Side-chain changes in a minibinder against a glutaredoxin-like protein

The target was a eukaryotic protein similar to glutaredoxin, with this sequence: MAASKAKVQSIIEENPVAVFSKSWCPYCRQAKQLLSESGAKFYAIELDQVDDGSAIQSALGEMTGQTTVPSIFIAQKHIGGNSDLQSKRRELKNMLKSAGAL

The starting design was an 88-residue minibinder: SMIRSFVRLLENSDDPDAKKLLKAFKKYARKSGLAKRVAAMVTTGAGSKPEQIEIMQQFFTYLMKNEPKLVPAFEKTMDKVDALRAAQ

The two are predicted to dock like this:
Amino acid sequence: MAASKAKVQSIIEENPVAVFSKSWCPYCRQAKQLLSESGAKFYAIELDQVDDGSAIQSALGEMTGQTTVPSIFIAQKHIGGNSDLQSKRRELKNMLKSAGAL
Amino acid sequence: SMIRSFVRLLENSDDPDAKKLLKAFKKYARKSGLAKRVAAMVTTGAGSKPEQIEIMQQFFTYLMKNEPKLVPAFEKTMDKVDALRAAQ
């Protein structure tokens, strides 16, 4: 668990926008689509395609209270899931600009 | 294989929601013209990873529209599929 939390922290520190995702999830596709439409540079990790995906998902649950995907971070701040991101649609470009993600 | 694991987990479950979910998947496969292809994927492990992902994503979308009460069972089953793959 400590190694997985360190990995999560490294991902969110290294990437202005980080999306923890599963490839079979349409909510994850919707979140990535909104970010792309907004012009975002983002990093996505597909947890169903990496060996430590379950451990990373458990670590996210402990760190944020959210175990579901997508789990979205902008400027190291946990935004939440797809519905949370969609609710911020109007301010999203400003958030991305402030994060250095445009 | 993602689809083989998905079907096997549902076949081996005593949960009534798993039985309903398997029925829904078979119905979806028939309606989408995929019944033969899915049978091959289950029997032989055929199908690339991207093909299997697309089928499962489209089935999830079908469930959201037509059988929303089964979405939790689908997500739970797919989390188990992902965990089984990681354990290998």

Nothing was measured in the laboratory, so every structure and outcome here is a computer prediction.

The first design carried M64W, in the binder's fourth helix, where Met64 had rested against the target's Tyr27. Predicted affinity was far lower than for the starting design, and the change was dropped. The binder could no longer be placed reliably on the target, so there were no new contacts to read. A rigid double ring may have been too bulky for a spot that suited a flexible chain.

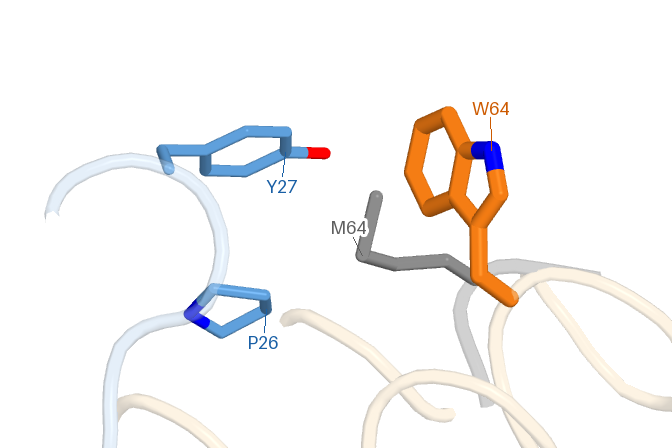
The binder's M64W change beside target Pro26 and Tyr27, with the old side chain in gray, the new one in orange and target residues in blue. The close-ups each come from a single predicted structure, whose polar contacts are dashed; the discussion ignores those that don't recur across predictions.

E75D shortened an acidic side chain in the binder's fifth helix, where Glu75 had only grazed the target's Trp24 and Tyr27. Computed binding fell steeply, and glutamate stayed. No dependable arrangement of the complex emerged. Such light contacts do not explain the loss, although aspartate's shorter reach and weaker tendency to form helices may have contributed.

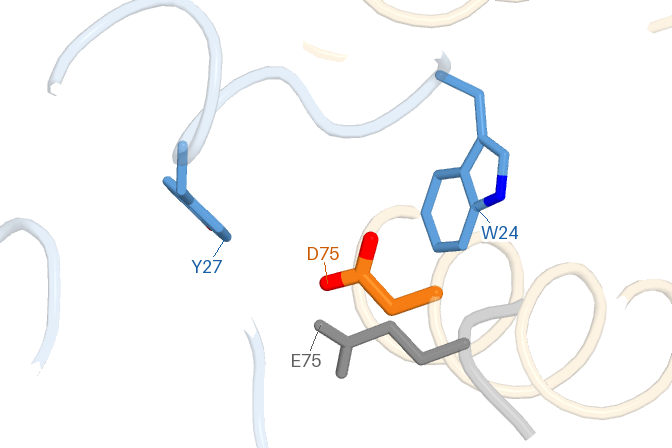
E75D on the binder, shown with target Trp24 and Tyr27.

In the fourth helix, I53L moved the branch point of a side chain that lay against the target's Ser23. This was a poorer predicted binder than the starting design and was set aside. Leucine touched both Ser23 and Trp24 of the target, but binder Gln57 stopped packing against target Arg29, and binder Asp82 lost its packing and salt bridge with target Lys22. The new shape may have shifted how the helices sat.

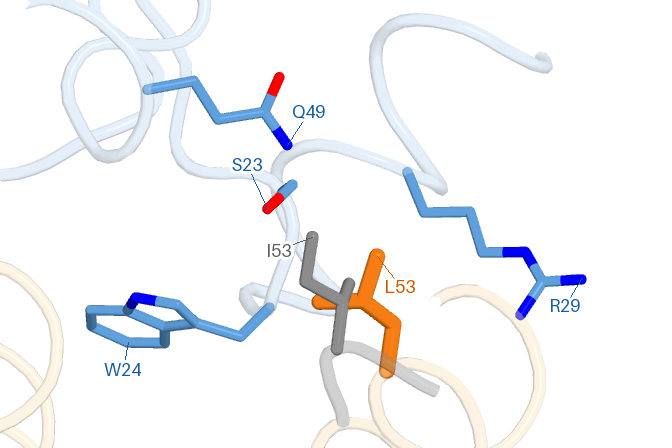
The binder's I53L change among target Ser23, Trp24, Arg29 and Gln49.

F60W enlarged the aromatic ring of binder Phe60, a fourth-helix residue that covered the target's Trp24, Cys25, Pro26 and Tyr27. The change was predicted to destabilize the complex severely and was discarded. The binder's position became too uncertain to assign contacts. Phenylalanine probably already filled the space over this stretch, leaving little room for a second ring.

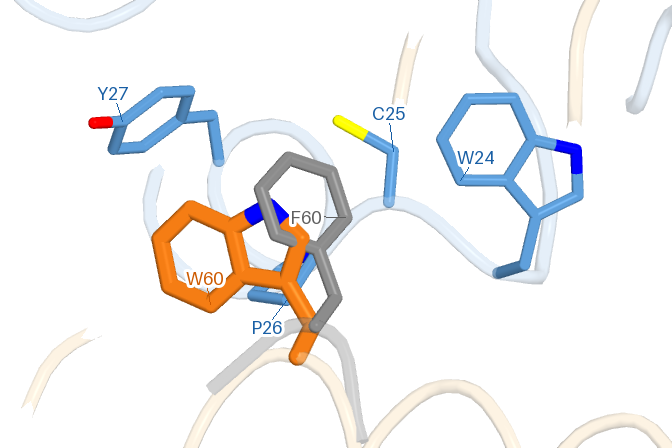
F60W on the binder, facing target Trp24, Cys25, Pro26 and Tyr27.

Next came M56P, at a fourth-helix methionine that only brushed the target's Trp24. Computed binding went down, so the starting design remained the best so far. Proline made the same faint contact, but binder Glu54 lost its salt bridge to target Arg29, and binder Gln57 lost its packing against target Pro26 and Arg29. Proline cannot donate a backbone hydrogen bond, and it likely distorted the helix carrying these neighbors.

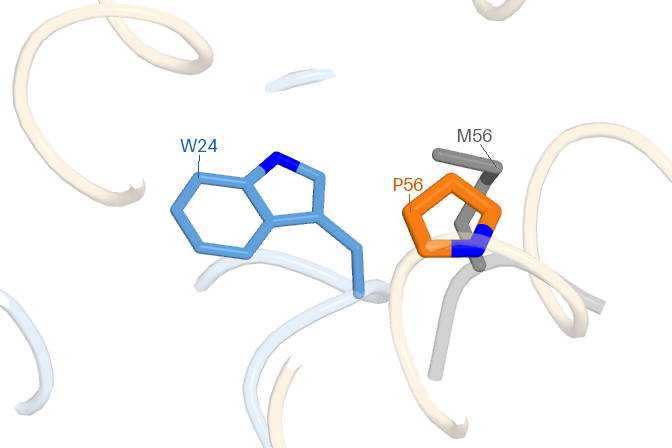
The binder's M56P change near target Trp24.

D82Y replaced a fifth-helix aspartate with tyrosine. Binder Asp82 had formed a salt bridge with target Lys22 and a hydrogen bond with target Trp24, while lying against the like-charged target Asp48. The design was a far poorer predicted binder and was not kept. It gave no trustworthy bound structure. Plausibly, a large neutral ring could not stand in for a compact carboxylate serving two polar partners.

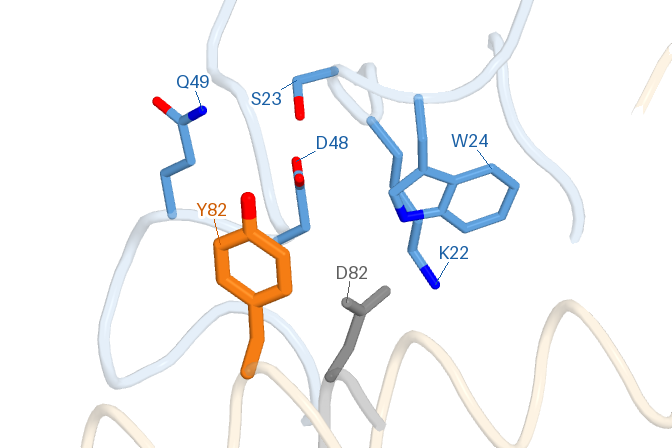
D82Y on the binder, with target Lys22, Ser23, Trp24, Asp48 and Gln49.

M56I put isoleucine in place of binder Met56, with its glancing contact to target Trp24. Predicted affinity was lower than for the starting design, and the change was dropped. Isoleucine did settle against that tryptophan, as did binder Asp82, so added contact was no guarantee of a gain. Isoleucine branches next to the backbone and suits helices less well than methionine, which may have outweighed the packing.

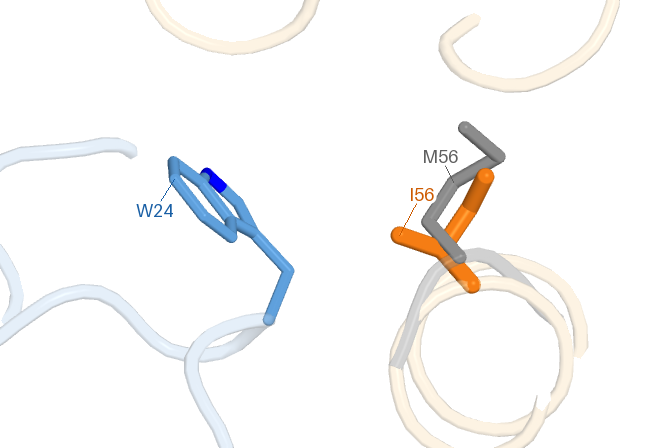
The binder's M56I change beside target Trp24.

Q57T shortened binder Gln57, which reached from the fourth helix across the target's Trp24, Pro26 and Arg29 and hydrogen-bonded to that arginine. Computed binding was essentially unchanged, and glutamine was retained. Threonine kept both the packing and the hydrogen bond with target Arg29, and it bonded to the backbone of target Trp24. That polar contact may have offset the lost packing.

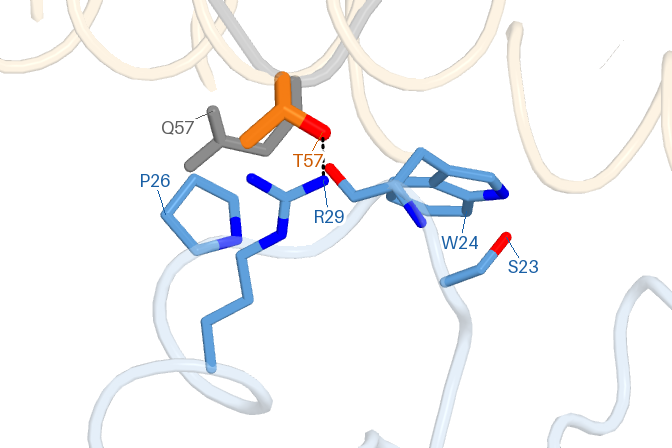
Q57T on the binder, amid target Ser23, Trp24, Pro26 and Arg29.

With M56A, the binder methionine that skimmed target Trp24 was cut back to a methyl group. The change was predicted to improve binding, and this became the best design so far. Alanine still hardly met the tryptophan. Binder Gln57 gained a hydrogen bond to the backbone of target Cys25 but left target Pro26, and binder Asp82 lost its packing and salt bridge with target Lys22. These mixed shifts offer no clear explanation. Alanine's strong preference for helices is a likelier one, and fits the results with proline and isoleucine.

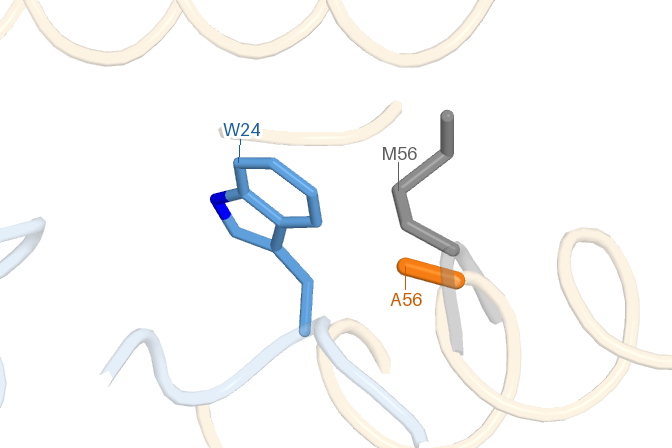
The binder's M56A change next to target Trp24.

F60M was added to the M56A design, in which binder Phe60 lay over the target's Trp24, Pro26 and Tyr27. Predicted affinity was higher, and M56A/F60M was carried forward. Methionine kept the same partners, while binder Gln57 returned to target Pro26 and gave up its bond to the backbone of target Cys25. A slim, flexible hydrophobic chain may follow this ring-lined surface better than phenylalanine or tryptophan can.

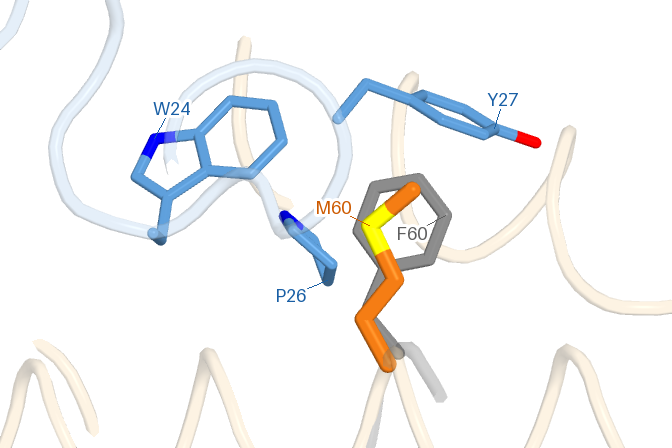
F60M on the binder, opposite target Trp24, Pro26 and Tyr27.

E54W exchanged the fourth-helix glutamate that formed a salt bridge with target Arg29 for tryptophan. Computed binding dropped sharply relative to M56A/F60M, and the change was rejected. Tryptophan found no lasting partner on the target, and binder Gln57 no longer packed against target Pro26 or Arg29. The charge pair probably helped hold this part of the helix in place.

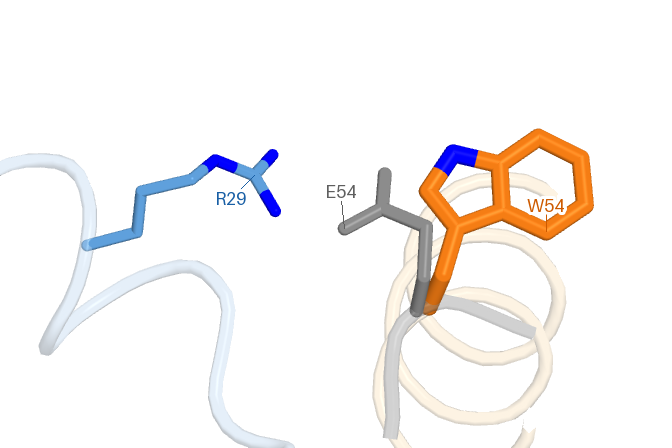
The binder's E54W change with target Arg29.

E75Q swapped the acid of binder Glu75, then in faint contact with target Trp24, for a neutral amide of similar length. The result was a better predicted binder, making M56A/F60M/E75Q the best design so far. Glutamine only grazed target Trp24 and Tyr27. Elsewhere, binder Lys49, Ile53 and Asp82 gained packing against target Gln49, Trp24 and Lys22, respectively, while binder Gln57 and Arg85 lost hydrogen bonds to the target's backbone. Shedding a charge beside aromatic rings, while keeping the length that aspartate lacked, may have allowed a closer fit.

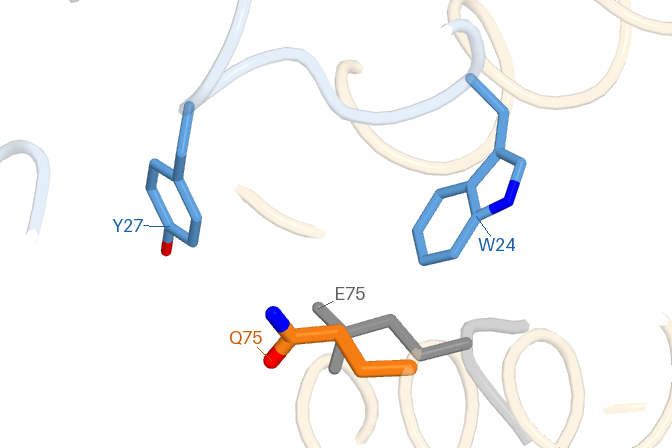
E75Q on the binder, near target Trp24 and Tyr27.

A86R placed arginine near the end of the fifth helix, where binder Ala86 sat against target Asp51. It was predicted to impair binding greatly compared with the best design so far, and alanine stayed. Arginine touched target Asp51 without forming a salt bridge and hydrogen-bonded to target Ser54. However, binder Asp82 lost its hold on target Lys22, and binder Ile53 came off target Trp24. Accommodating the long side chain may have displaced more valuable contacts.

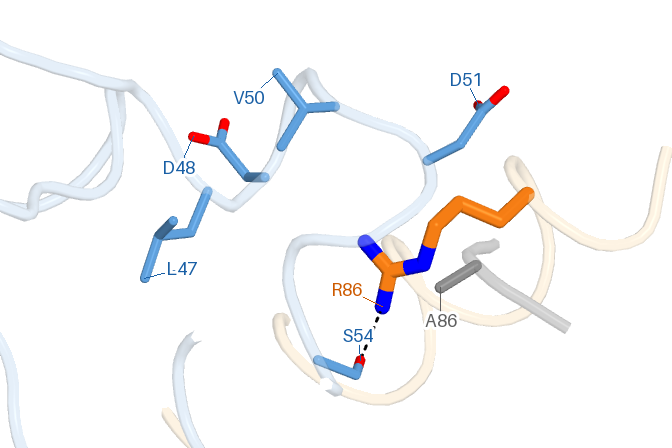
The binder's A86R change with target Leu47, Asp48, Val50, Asp51 and Ser54.

I53A trimmed binder Ile53, which now leaned on both Ser23 and Trp24 of the target. Predicted affinity was lower, so isoleucine was kept. Alanine reached only the serine. Since leucine had touched both residues and also fared worse, the position seemed to favor isoleucine's particular shape as well as its hydrophobic bulk.

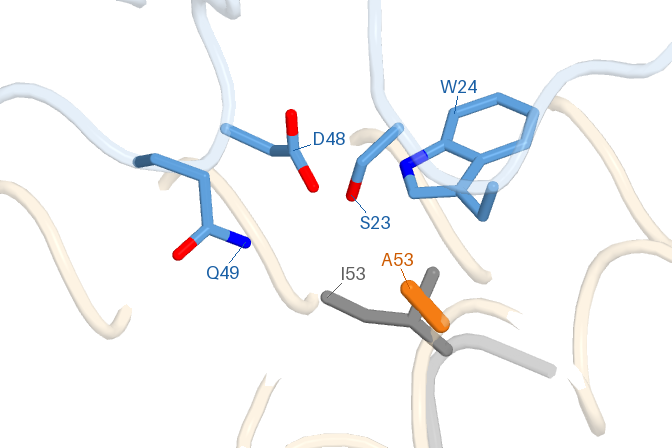
I53A on the binder, alongside target Ser23, Trp24, Asp48 and Gln49.

In the fifth helix, M78F introduced an aromatic ring where binder Met78 pressed against target Trp24. Computed binding went down a long way, and the change was left behind. Phenylalanine still met the tryptophan, so the contacts do not account for the loss. A rigid ring may simply have fitted less comfortably than methionine.

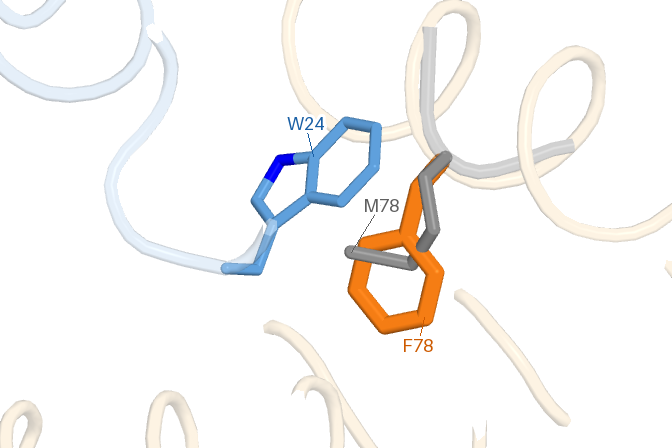
The binder's M78F change against target Trp24.

Q75L made a hydrophobic residue of binder Gln75, which lay at the fringe of the target's Trp24 and Tyr27. This was a much poorer predicted binder than the best design so far and was not retained. Leucine packed against target Trp24, and binder Arg85 regained hydrogen bonds to the backbone of target Asp48 and Val50 and a salt bridge with target Asp51. These gains leave the outcome unexplained, though it suggests that polarity mattered at binder position 75.

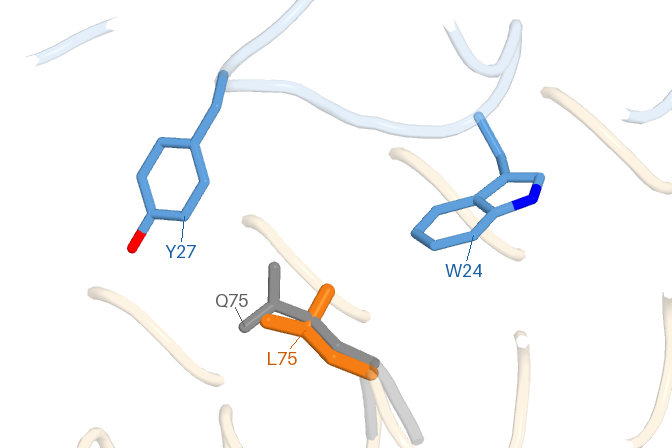
Q75L on the binder, by target Trp24 and Tyr27.

D82Q lengthened and neutralized binder Asp82, which paired with target Lys22 and hydrogen-bonded to target Trp24, close to the negative charge of target Asp48. The change was predicted to destabilize the complex strongly, and aspartate remained. Glutamine made hydrogen bonds to the target's Lys22, Ser54 and Leu47 backbone and still touched its Asp48, but the salt bridge and the bond to the tryptophan were gone. Together with D82Y, this suggested that those interactions were worth more than relief from charge repulsion.

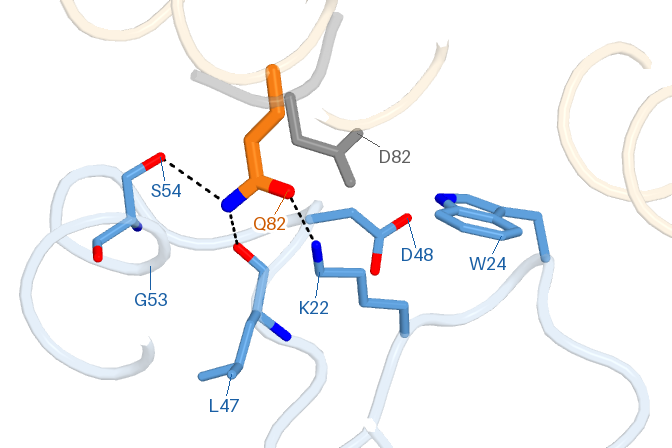
The binder's D82Q change among target Lys22, Trp24, Leu47, Asp48, Gly53 and Ser54.

Q75W put tryptophan where binder Gln75 lightly met target Trp24 and Tyr27. Predicted affinity was far lower, and glutamine again stayed. The new ring spread over the target's Trp24, Cys25, Tyr27 and Val69, while binder Ile53 lost its contact with target Trp24. As with leucine, a nonpolar group pressed into this spot may have disturbed how the rest of the binder sat.

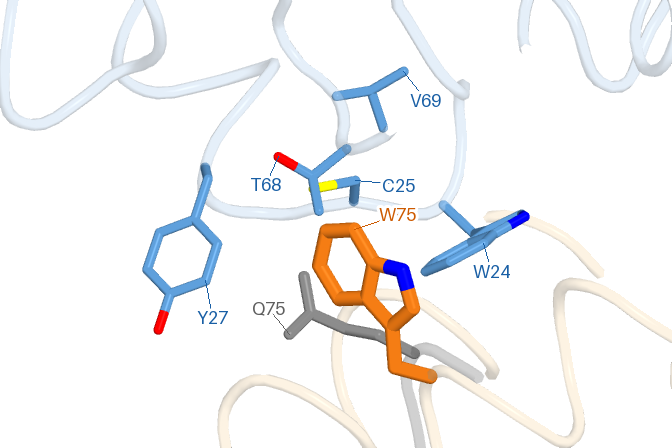
Q75W on the binder, with target Trp24, Cys25, Tyr27, Thr68 and Val69.

M60Y returned an aromatic ring to binder position 60, where methionine lay across the target's Trp24, Pro26 and Tyr27. Computed binding fell heavily, and the change was discarded. Tyrosine kept those partners and added target Cys25, and binder Gln57 and Arg85 gained hydrogen bonds to the target's backbone. Yet binder Lys49, Ile53 and Met64 lost packing against target Gln49, Trp24 and Pro26, respectively. The bulky ring probably shifted the helix, consistent with methionine outdoing phenylalanine, and phenylalanine outdoing tryptophan.

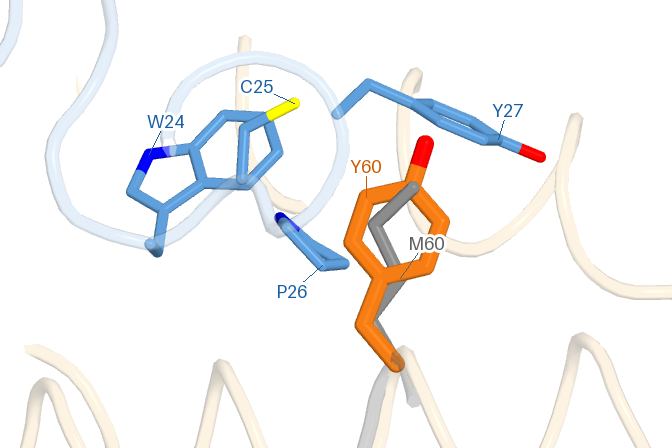
The binder's M60Y change over target Trp24, Cys25, Pro26 and Tyr27.

The best design overall was M56A/F60M/E75Q, a far better predicted binder than the starting design, with a confidently modelled interface. Its sequence was: SMIRSFVRLLENSDDPDAKKLLKAFKKYARKSGLAKRVAAMVTTGAGSKPEQIEIAQQFMTYLMKNEPKLVPAFQKTMDKVDALRAAQ

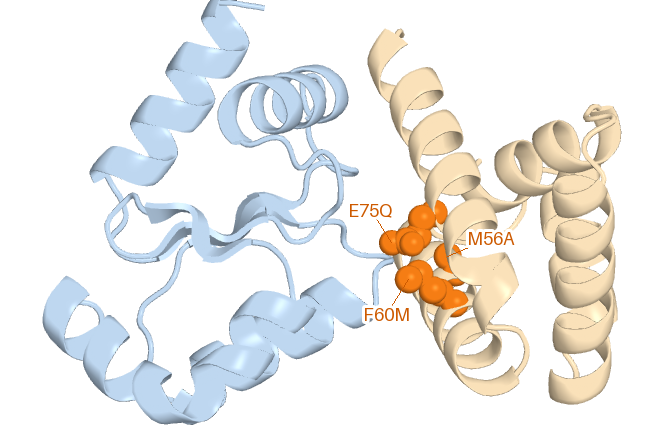
The whole final complex, with the target in pale blue, the binder in pale orange and the side chains changed by M56A/F60M/E75Q as orange spheres.

The predictions favored a binder that surrounded the target's Trp24, Pro26 and Tyr27 with well-fitted hydrophobic side chains. On the binder, that meant isoleucine at 53 and flexible methionines at 60, 64 and 78, alongside Phe74, which was never varied. Around this patch, binder Glu54 paired with target Arg29, and binder Asp82 and the untested Asp79 paired with target Lys22. Binder position 57 accepted glutamine or threonine, both able to form hydrogen bonds.

At the binder's margins, the predictions favored helix-friendly alanine at 56, a long, neutral, polar glutamine at 75, and alanine over arginine at 86. They argued against introducing aromatic rings at 54, 60, 64, 75, 78 or 82, removing the acids at 54 and 82, and placing proline or isoleucine at 56. Extra contacts alone were a poor guide, since several designs gained them while predicted affinity fell.